Fitting a helical minibinder to a VCBS repeat-containing protein

The site on this VCBS repeat-containing protein, from a Deltaproteobacteria bacterium, posed a problem of mixed chemistry. Aromatic and aliphatic side chains lay among polar and charged ones, so a binder had to cover the greasy patches without leaving buried polar groups short of partners. All structures and effects described here came from computation, with no experiment behind them.

Target sequence: MRRALILIAALALTLSSCGGNSGLVATHRDRNGRPDQWVRWINSNQYQIAIDTNGDGRPDVIKTVNNHHLVLVERDRDYNGQVDLVQEYSHGVLQREIHDDDLDGKPESIKTFRPDGSLALIERDPTERGTIDIVEYYDASGHLTRRVARK

Starting binder sequence: MTVEEFKEQIKKGIEEEYPSEKAERMKELLENDEFEELAEMMVASAKDLSPEDIEILKQGLIAALRQKVDELLQ

Folding the sequences together gives this model.
Amino acid sequence: MRRALILIAALALTLSSCGGNSGLVATHRDRNGRPDQWVRWINSNQYQIAIDTNGDGRPDVIKTVNNHHLVLVERDRDYNGQVDLVQEYSHGVLQREIHDDDLDGKPESIKTFRPDGSLALIERDPTERGTIDIVEYYDASGHLTRRVARK
Amino acid sequence: MTVEEFKEQIKKGIEEEYPSEKAERMKELLENDEFEELAEMMVASAKDLSPEDIEILKQGLIAALRQKVDELLQ
């Protein structure tokens, strides 16, 4: 069941009737009057919250919400215009993190979480060749239980 | 479309989403252009967001409602 009908109705009518911008609305400004927080209305079921945390005029955190549920957080932690951390959510619980700390488009690690929020496994590319070379499995208490090297 | 037609569309959505007592209050707020309190009631269902994110969303809803009404009054 969709519980987002009022937000959807308001957002859809605003987006389709406001013209021009794809529903991007500044919601806060810094001391110099520059926008640093926004909502982007995408469609009747989806919007994004965008935040500029370092004041360079570009959002470095983007949160995507579908049907009142957070589903994705993208972070540019180096402020270079490229996302280096992607966090995927389901029902308010973090499900997966994708880390690309050296910004080469090849994730260094991917963490997968259980529905209870505990870490289930980490897939690692320690040689940075673009392949997952190691998978580490964790029990619900946070203990490493198995490590598998892949070729 | 007119402001009245826009508000009627939003009122129908309120009736579909909210219990009748809350829906009646929200419709009254909409009719009187009390967008801040209306947006506060709308964001109460956003449980997966931090208080900071909820404030951002609330301001986005207020801005969208004010902008649409202003546009339709021209």

In the starting model, helix 4 of the 74-residue binder lay across the target's strands, while helices 1 and 3 met its hydrophobic N-terminal segment. Each mutant was built on the best design so far, called the baseline, and compared with it. Residues belong to the binder unless marked as the target's.

The first mutant was I10V/A46F. I10, in helix 1, had rested on target A9, and loop residue A46 had no consistent partner. The pair scored below the baseline. F46 reached target Y47 and H68, but V10 only grazed target L11, and E17 lost target R3. Either the shortened side chain or the rigid new ring could have been responsible.

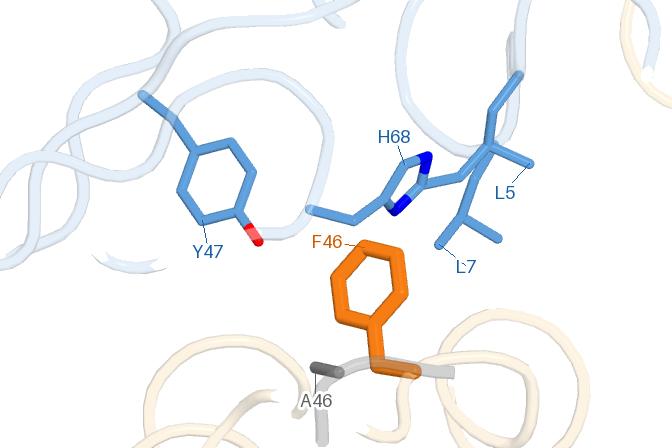
A46F near target Y47 and H68, with the old side chain in gray, the new one in orange and target residues in blue. Here and below, any dashes link polar atoms that lie close in one sampled model; only those that persist from model to model count as bonds in the text.

L49I changed a loop leucine that lay loosely against target Y47, I49, V65 and L70. It was predicted to bind more weakly. The isoleucine packed on target H68 instead. Since the two side chains are isomers, the cost probably came from shape, with branching next to the backbone suiting this loop less well.

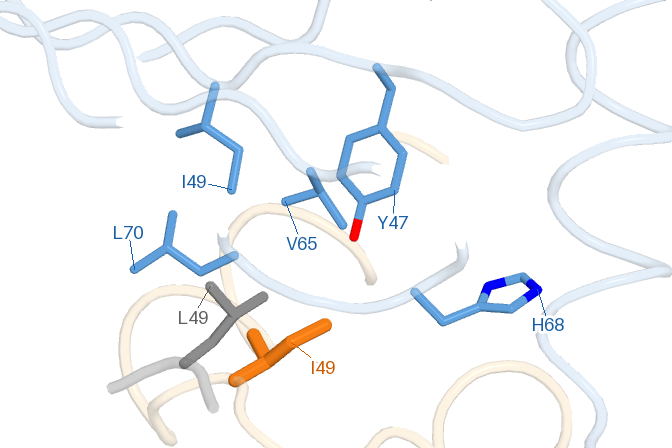
L49I among target Y47, I49, V65, H68 and L70.

D48I/L49F altered the same leucine and its neighbor D48, which had hydrogen-bonded to target H69 and sat against target G92. This was predicted to be severely damaging, and no reliable binding mode emerged. Isoleucine cannot make the aspartate's hydrogen bond, and phenylalanine may have crowded the loop, but the two effects could not be separated.

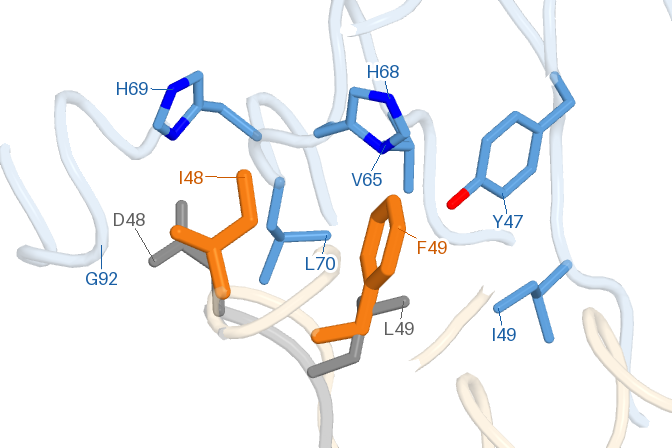
D48I/L49F overlaid on the baseline's pose, near target V65, H68, H69, L70 and G92.

D53S/L57F moved to helix 4. D53 had formed a salt bridge with target K63 and touched target I49, while L57 had lain on target W41 and Y47. The mutant scored far below the baseline and could not be placed with confidence. Serine gave up the charge that paired with the lysine, and a phenyl ring may have fitted poorly against the two aromatics.

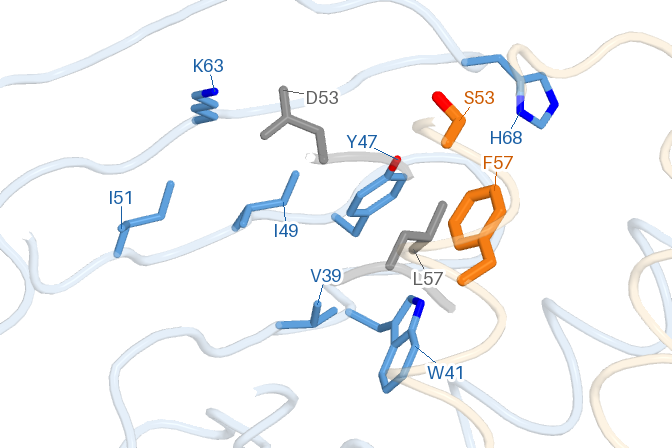
D53S/L57F with target W41, Y47, I49 and K63.

In E17Y/Q59S, the helix 1 glutamate had contacted target R3 and A4, and the helix 4 glutamine had contacted target T27. Predicted binding was worse. Y17 lay against target R3 and I6, and S59 still reached the threonine. Losing a negative charge near the arginine might have mattered, as might the smaller side chain at 59.

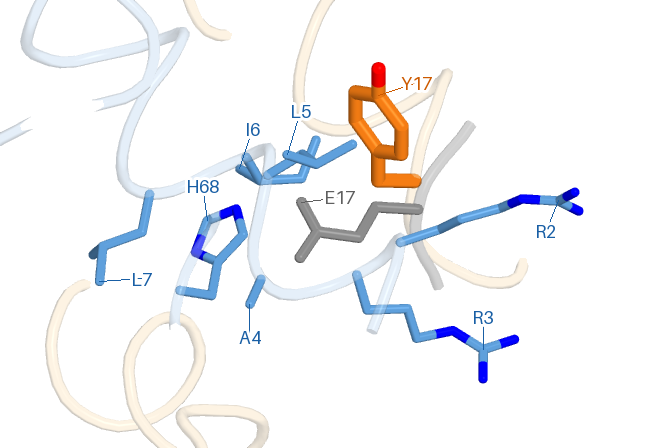
E17Y beside target R3, A4 and I6.

M42K replaced a helix 3 methionine that had nestled against target I6 and L7. The edit was predicted to be damaging. The binder shifted, with K42 hydrogen-bonding to the backbone of target S44 and leaning on target Y47 and H68. Meanwhile I56 lost target I51 and L57 lost target W41. The new polar contact apparently did not repay the hydrophobic packing given up.

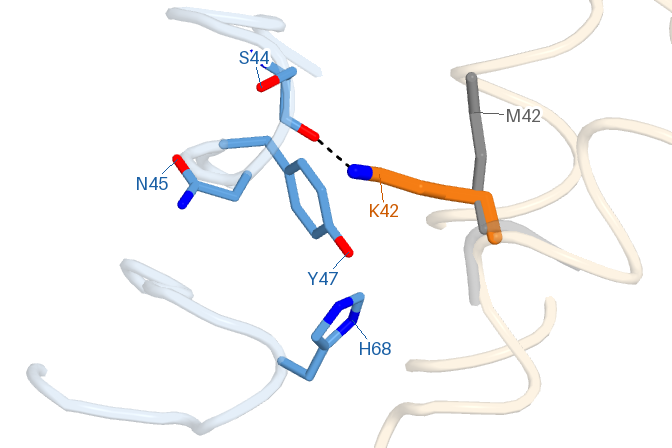
M42K with target S44, Y47 and H68, the baseline binder overlaid on the mutant's pose.

M42V/D48N changed that methionine again, along with the aspartate that bonded to target H69. It scored below the baseline. V42 kept target L7 but no longer reached target I6, while N48 preserved both the hydrogen bond and the contact with target G92. Shorter reach at 42 was a plausible cause, though the missing charge at 48 could also have contributed.

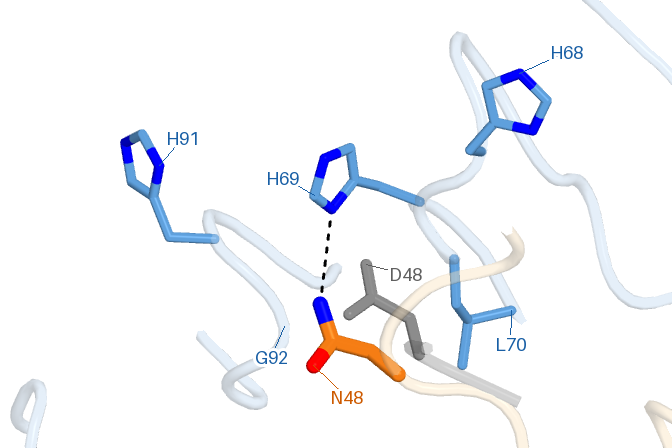
D48N beside target H69 and G92.

G13M added a side chain in helix 1, where glycine had only brushed target I6. The mutant was predicted to bind worse. M13 found target A10 and Y18 picked up target A4, while E17 lost target R3. These small exchanges did not clearly explain the result.

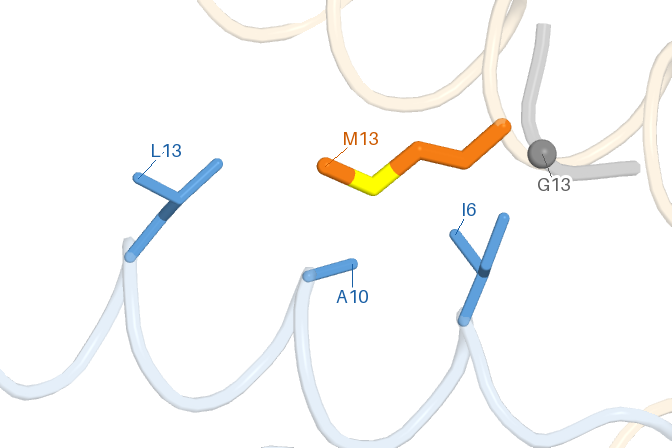
G13M near target I6, A10 and L13.

G13A/L57A paired a different edit at that glycine with one at the leucine lying on target W41 and Y47. Binding was predicted to be much weaker, with no dependable pose. Alanine at 57 would leave the aromatic surface largely uncovered, which seemed the likelier cause, although G13A was never tested alone.

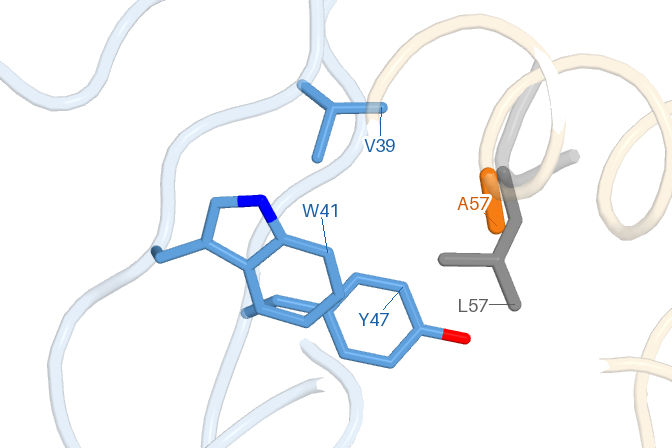
L57A facing target V39, W41 and Y47.

S45P/A63I changed two residues at the fringe of the interface: S45 in the loop had skimmed target H68, and A63 in helix 4 had skimmed target V25. The combination was predicted to be advantageous and became the baseline. P45 settled against the histidine, I63 covered target V25 and T27, and D48 gained a hydrogen bond to the backbone of target L70. Proline may have steadied the loop while isoleucine filled space over the strand, but neither could be credited alone.

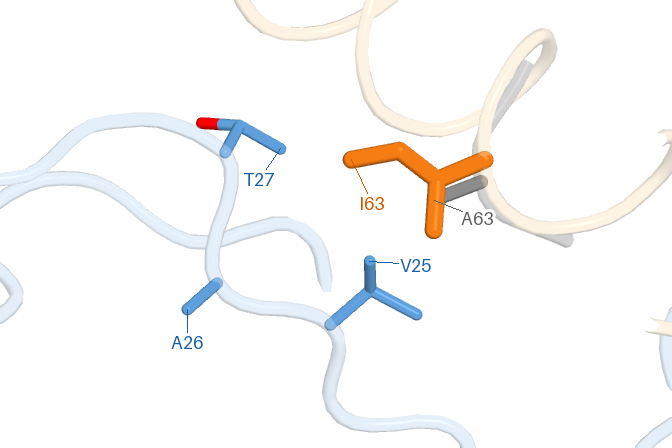
A63I over target V25, A26 and T27.

A46M lengthened the loop alanine, which now made slight contact with target H68. It was predicted to bind more tightly and was carried forward. M46 reached target Y47, V65 and H68, and the pose changed. Helix 1 gave up contacts with target R3, L7 and T14, as I10 moved onto target W41 and E17 onto target N45; Y18 now met target H68. A flexible hydrophobic chain probably fitted this patch well. The earlier phenylalanine had not reached target V65, though it came with another edit and on a different baseline.

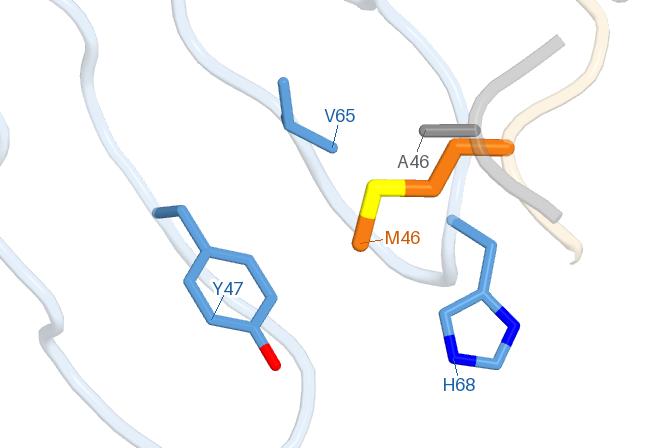
A46M against target Y47, V65 and H68.

Q9K/E17S edited helix 1 in its new position, where Q9 hardly touched target C18 and E17 pressed on target S44 and N45. The mutant scored above the baseline and replaced it. K9 had no lasting partner, whereas S17 hydrogen-bonded to target N45. A short, neutral hydroxyl may have suited this polar loop better than a long carboxylate, although an indirect effect of the lysine remained possible.

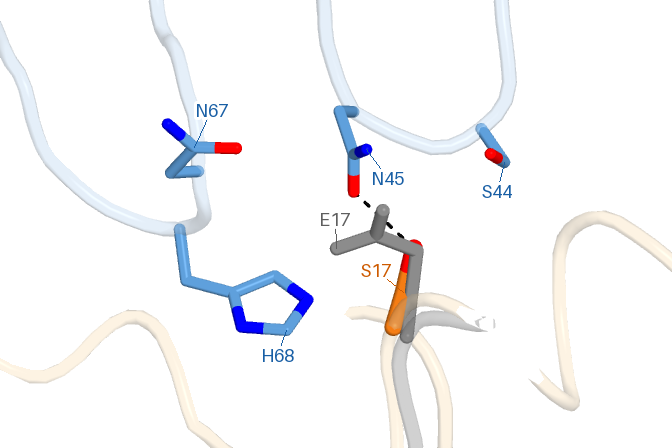
E17S near target S44 and N45.

L61V shortened a helix 4 residue resting on target W41 and Y47. It was predicted to be tolerated, scoring about level with the baseline, and was not kept. V61 retained both aromatic partners, and L57 gained target I49. Either aliphatic side chain seemed sufficient here.

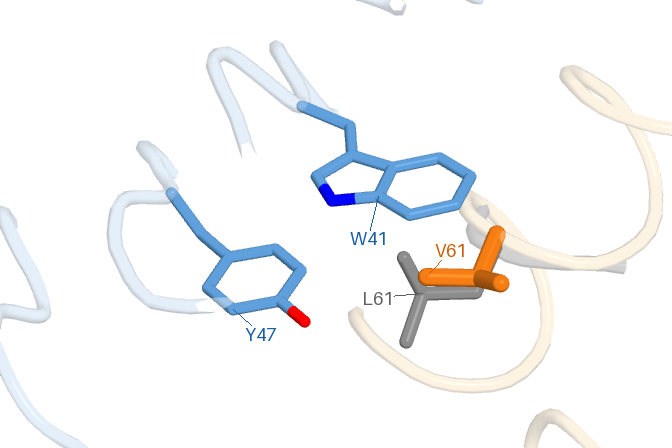
L61V against target W41 and Y47.

S17E/Y18F changed the serine bonded to target N45 and the adjacent loop tyrosine, which both packed on and hydrogen-bonded to target H68. Predicted binding was far worse. The binder swung back toward the target's N-terminal segment, with E17 bonding to the backbone of target L5, I6 and L7, and F18 lying on target L7. I10 and M42 both left target W41. Because glutamate at 17 had been compatible with the newer pose before, suspicion fell on the missing tyrosine hydroxyl, though that edit was not isolated.

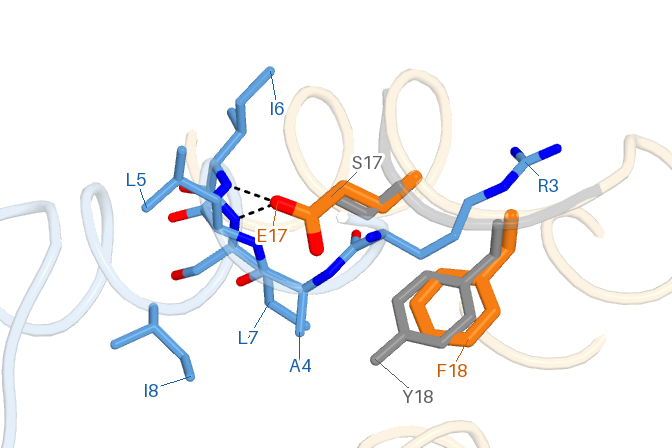
S17E/Y18F along target R3 to I8, the baseline binder overlaid on the mutant's pose.

D53T/I56V altered the salt-bridge partner of target K63 and an isoleucine that had lain on target Q37 and I49. The pair was predicted to be strongly damaging, and the model found no trustworthy placement. Threonine, like serine earlier, could not supply a negative charge, and valine offered less hydrophobic surface. Either change could have loosened helix 4.

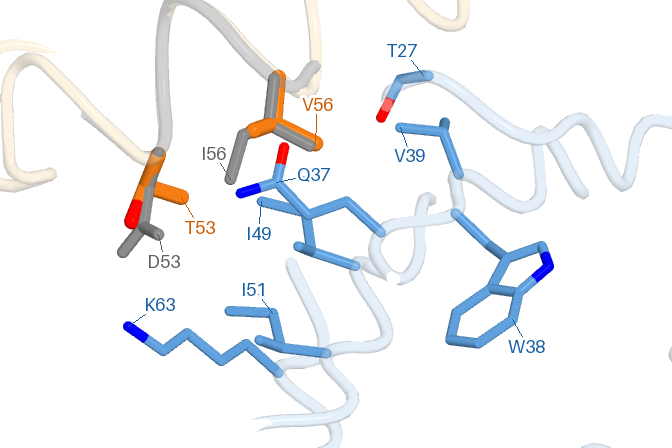
D53T/I56V overlaid on the baseline's pose, near target Q37, I49 and K63.

P45I replaced the loop proline that sat against target H68. It was predicted to bind much more weakly. I45 still touched the histidine, but the binder shifted: I10 lost target W41, S17 its bond to target N45, and Y18 its packing on target H68. Proline's value therefore seemed to lie in its compact shape and restrained backbone, which a bulkier hydrophobic residue could not reproduce.

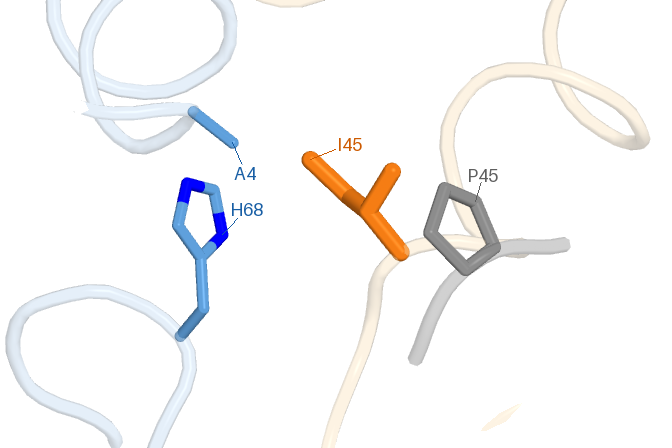
P45I with target A4 and H68, the baseline binder overlaid on the mutant's pose.

M41R/P45E changed the same proline together with M41 in helix 3, which had no regular contact with the target. This mutant fell far below the baseline and yielded no credible pose. Removing the proline could have been enough, given the previous result, but arginine at 41 might also have disturbed the binder's own packing.

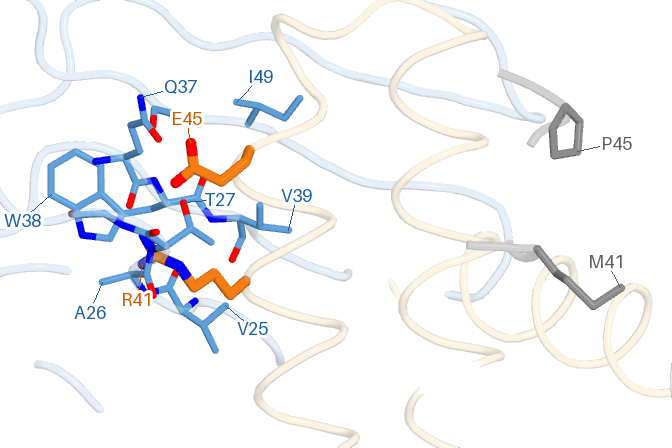
M41R/P45E overlaid on the baseline's pose, with target residues including V25, T27, Q37, V39 and I49.

Y18E/G60A replaced the tyrosine on target H68 and a helix 4 glycine that lay just within reach of target V25, T27 and V39. It was predicted to bind far worse. A60 touched target V39 and W41, but the pose moved, E18 ended up on target L7, and I10 and M42 again lost target W41. The drift resembled that seen with phenylalanine at 18, suggesting that the tyrosine helped hold the orientation. The added methyl at 60 might also have pushed helix 4 out of place.

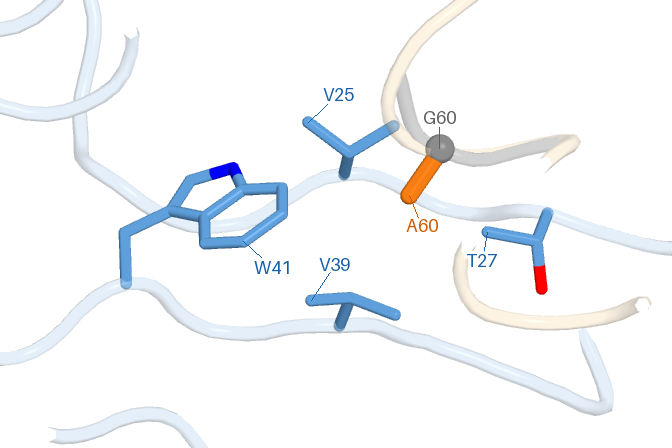
G60A near target V25, T27, V39 and W41, the baseline binder overlaid on the mutant's pose.

The best design overall carried Q9K/E17S/S45P/A46M/A63I. It was predicted to bind far better than the starting binder, and its interface was modelled with confidence.

Final binder sequence: MTVEEFKEKIKKGIEESYPSEKAERMKELLENDEFEELAEMMVAPMKDLSPEDIEILKQGLIIALRQKVDELLQ

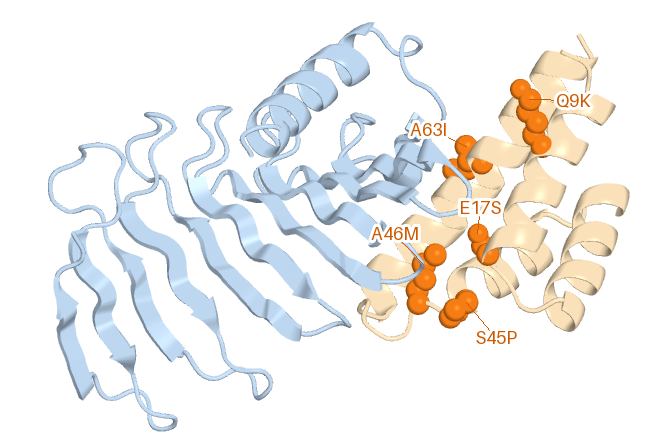
The final complex, with the target in pale blue, the binder in pale orange and the side chains that differ from the start as orange spheres.

Overall, the predictions favored a binder that covered the target's strands and adjoining loops over one that leaned on its N-terminal segment. Target W41 was surrounded by I10, M42, L61 and L65, with valine also acceptable at 61. L57 covered target V39 and Y47, I56 met target Q37 and I49, and I63 lay over target V25 and T27. In the binder's loop, the preferred residues were proline at 45, a flexible methionine at 46 and leucine at 49, which together spanned target Y47, V65, H68 and L70.

Around that hydrophobic center, the favored designs matched each polar group: D53 with target K63, D48 with target H69 and the nearby backbone, Y18 with target H68, and a small serine at 17 with target N45. The support for these came from mutants with paired edits, so it was less direct. Single edits argued against lysine at 42, methionine at 13 and isoleucine at 45 or 49, while paired edits cautioned against removing either aspartate, replacing the tyrosine or resizing L57. Hydrophobic bulk was predicted to help only where its shape fitted, and new contacts were a poor trade when they pulled the binder away from target W41 and H68.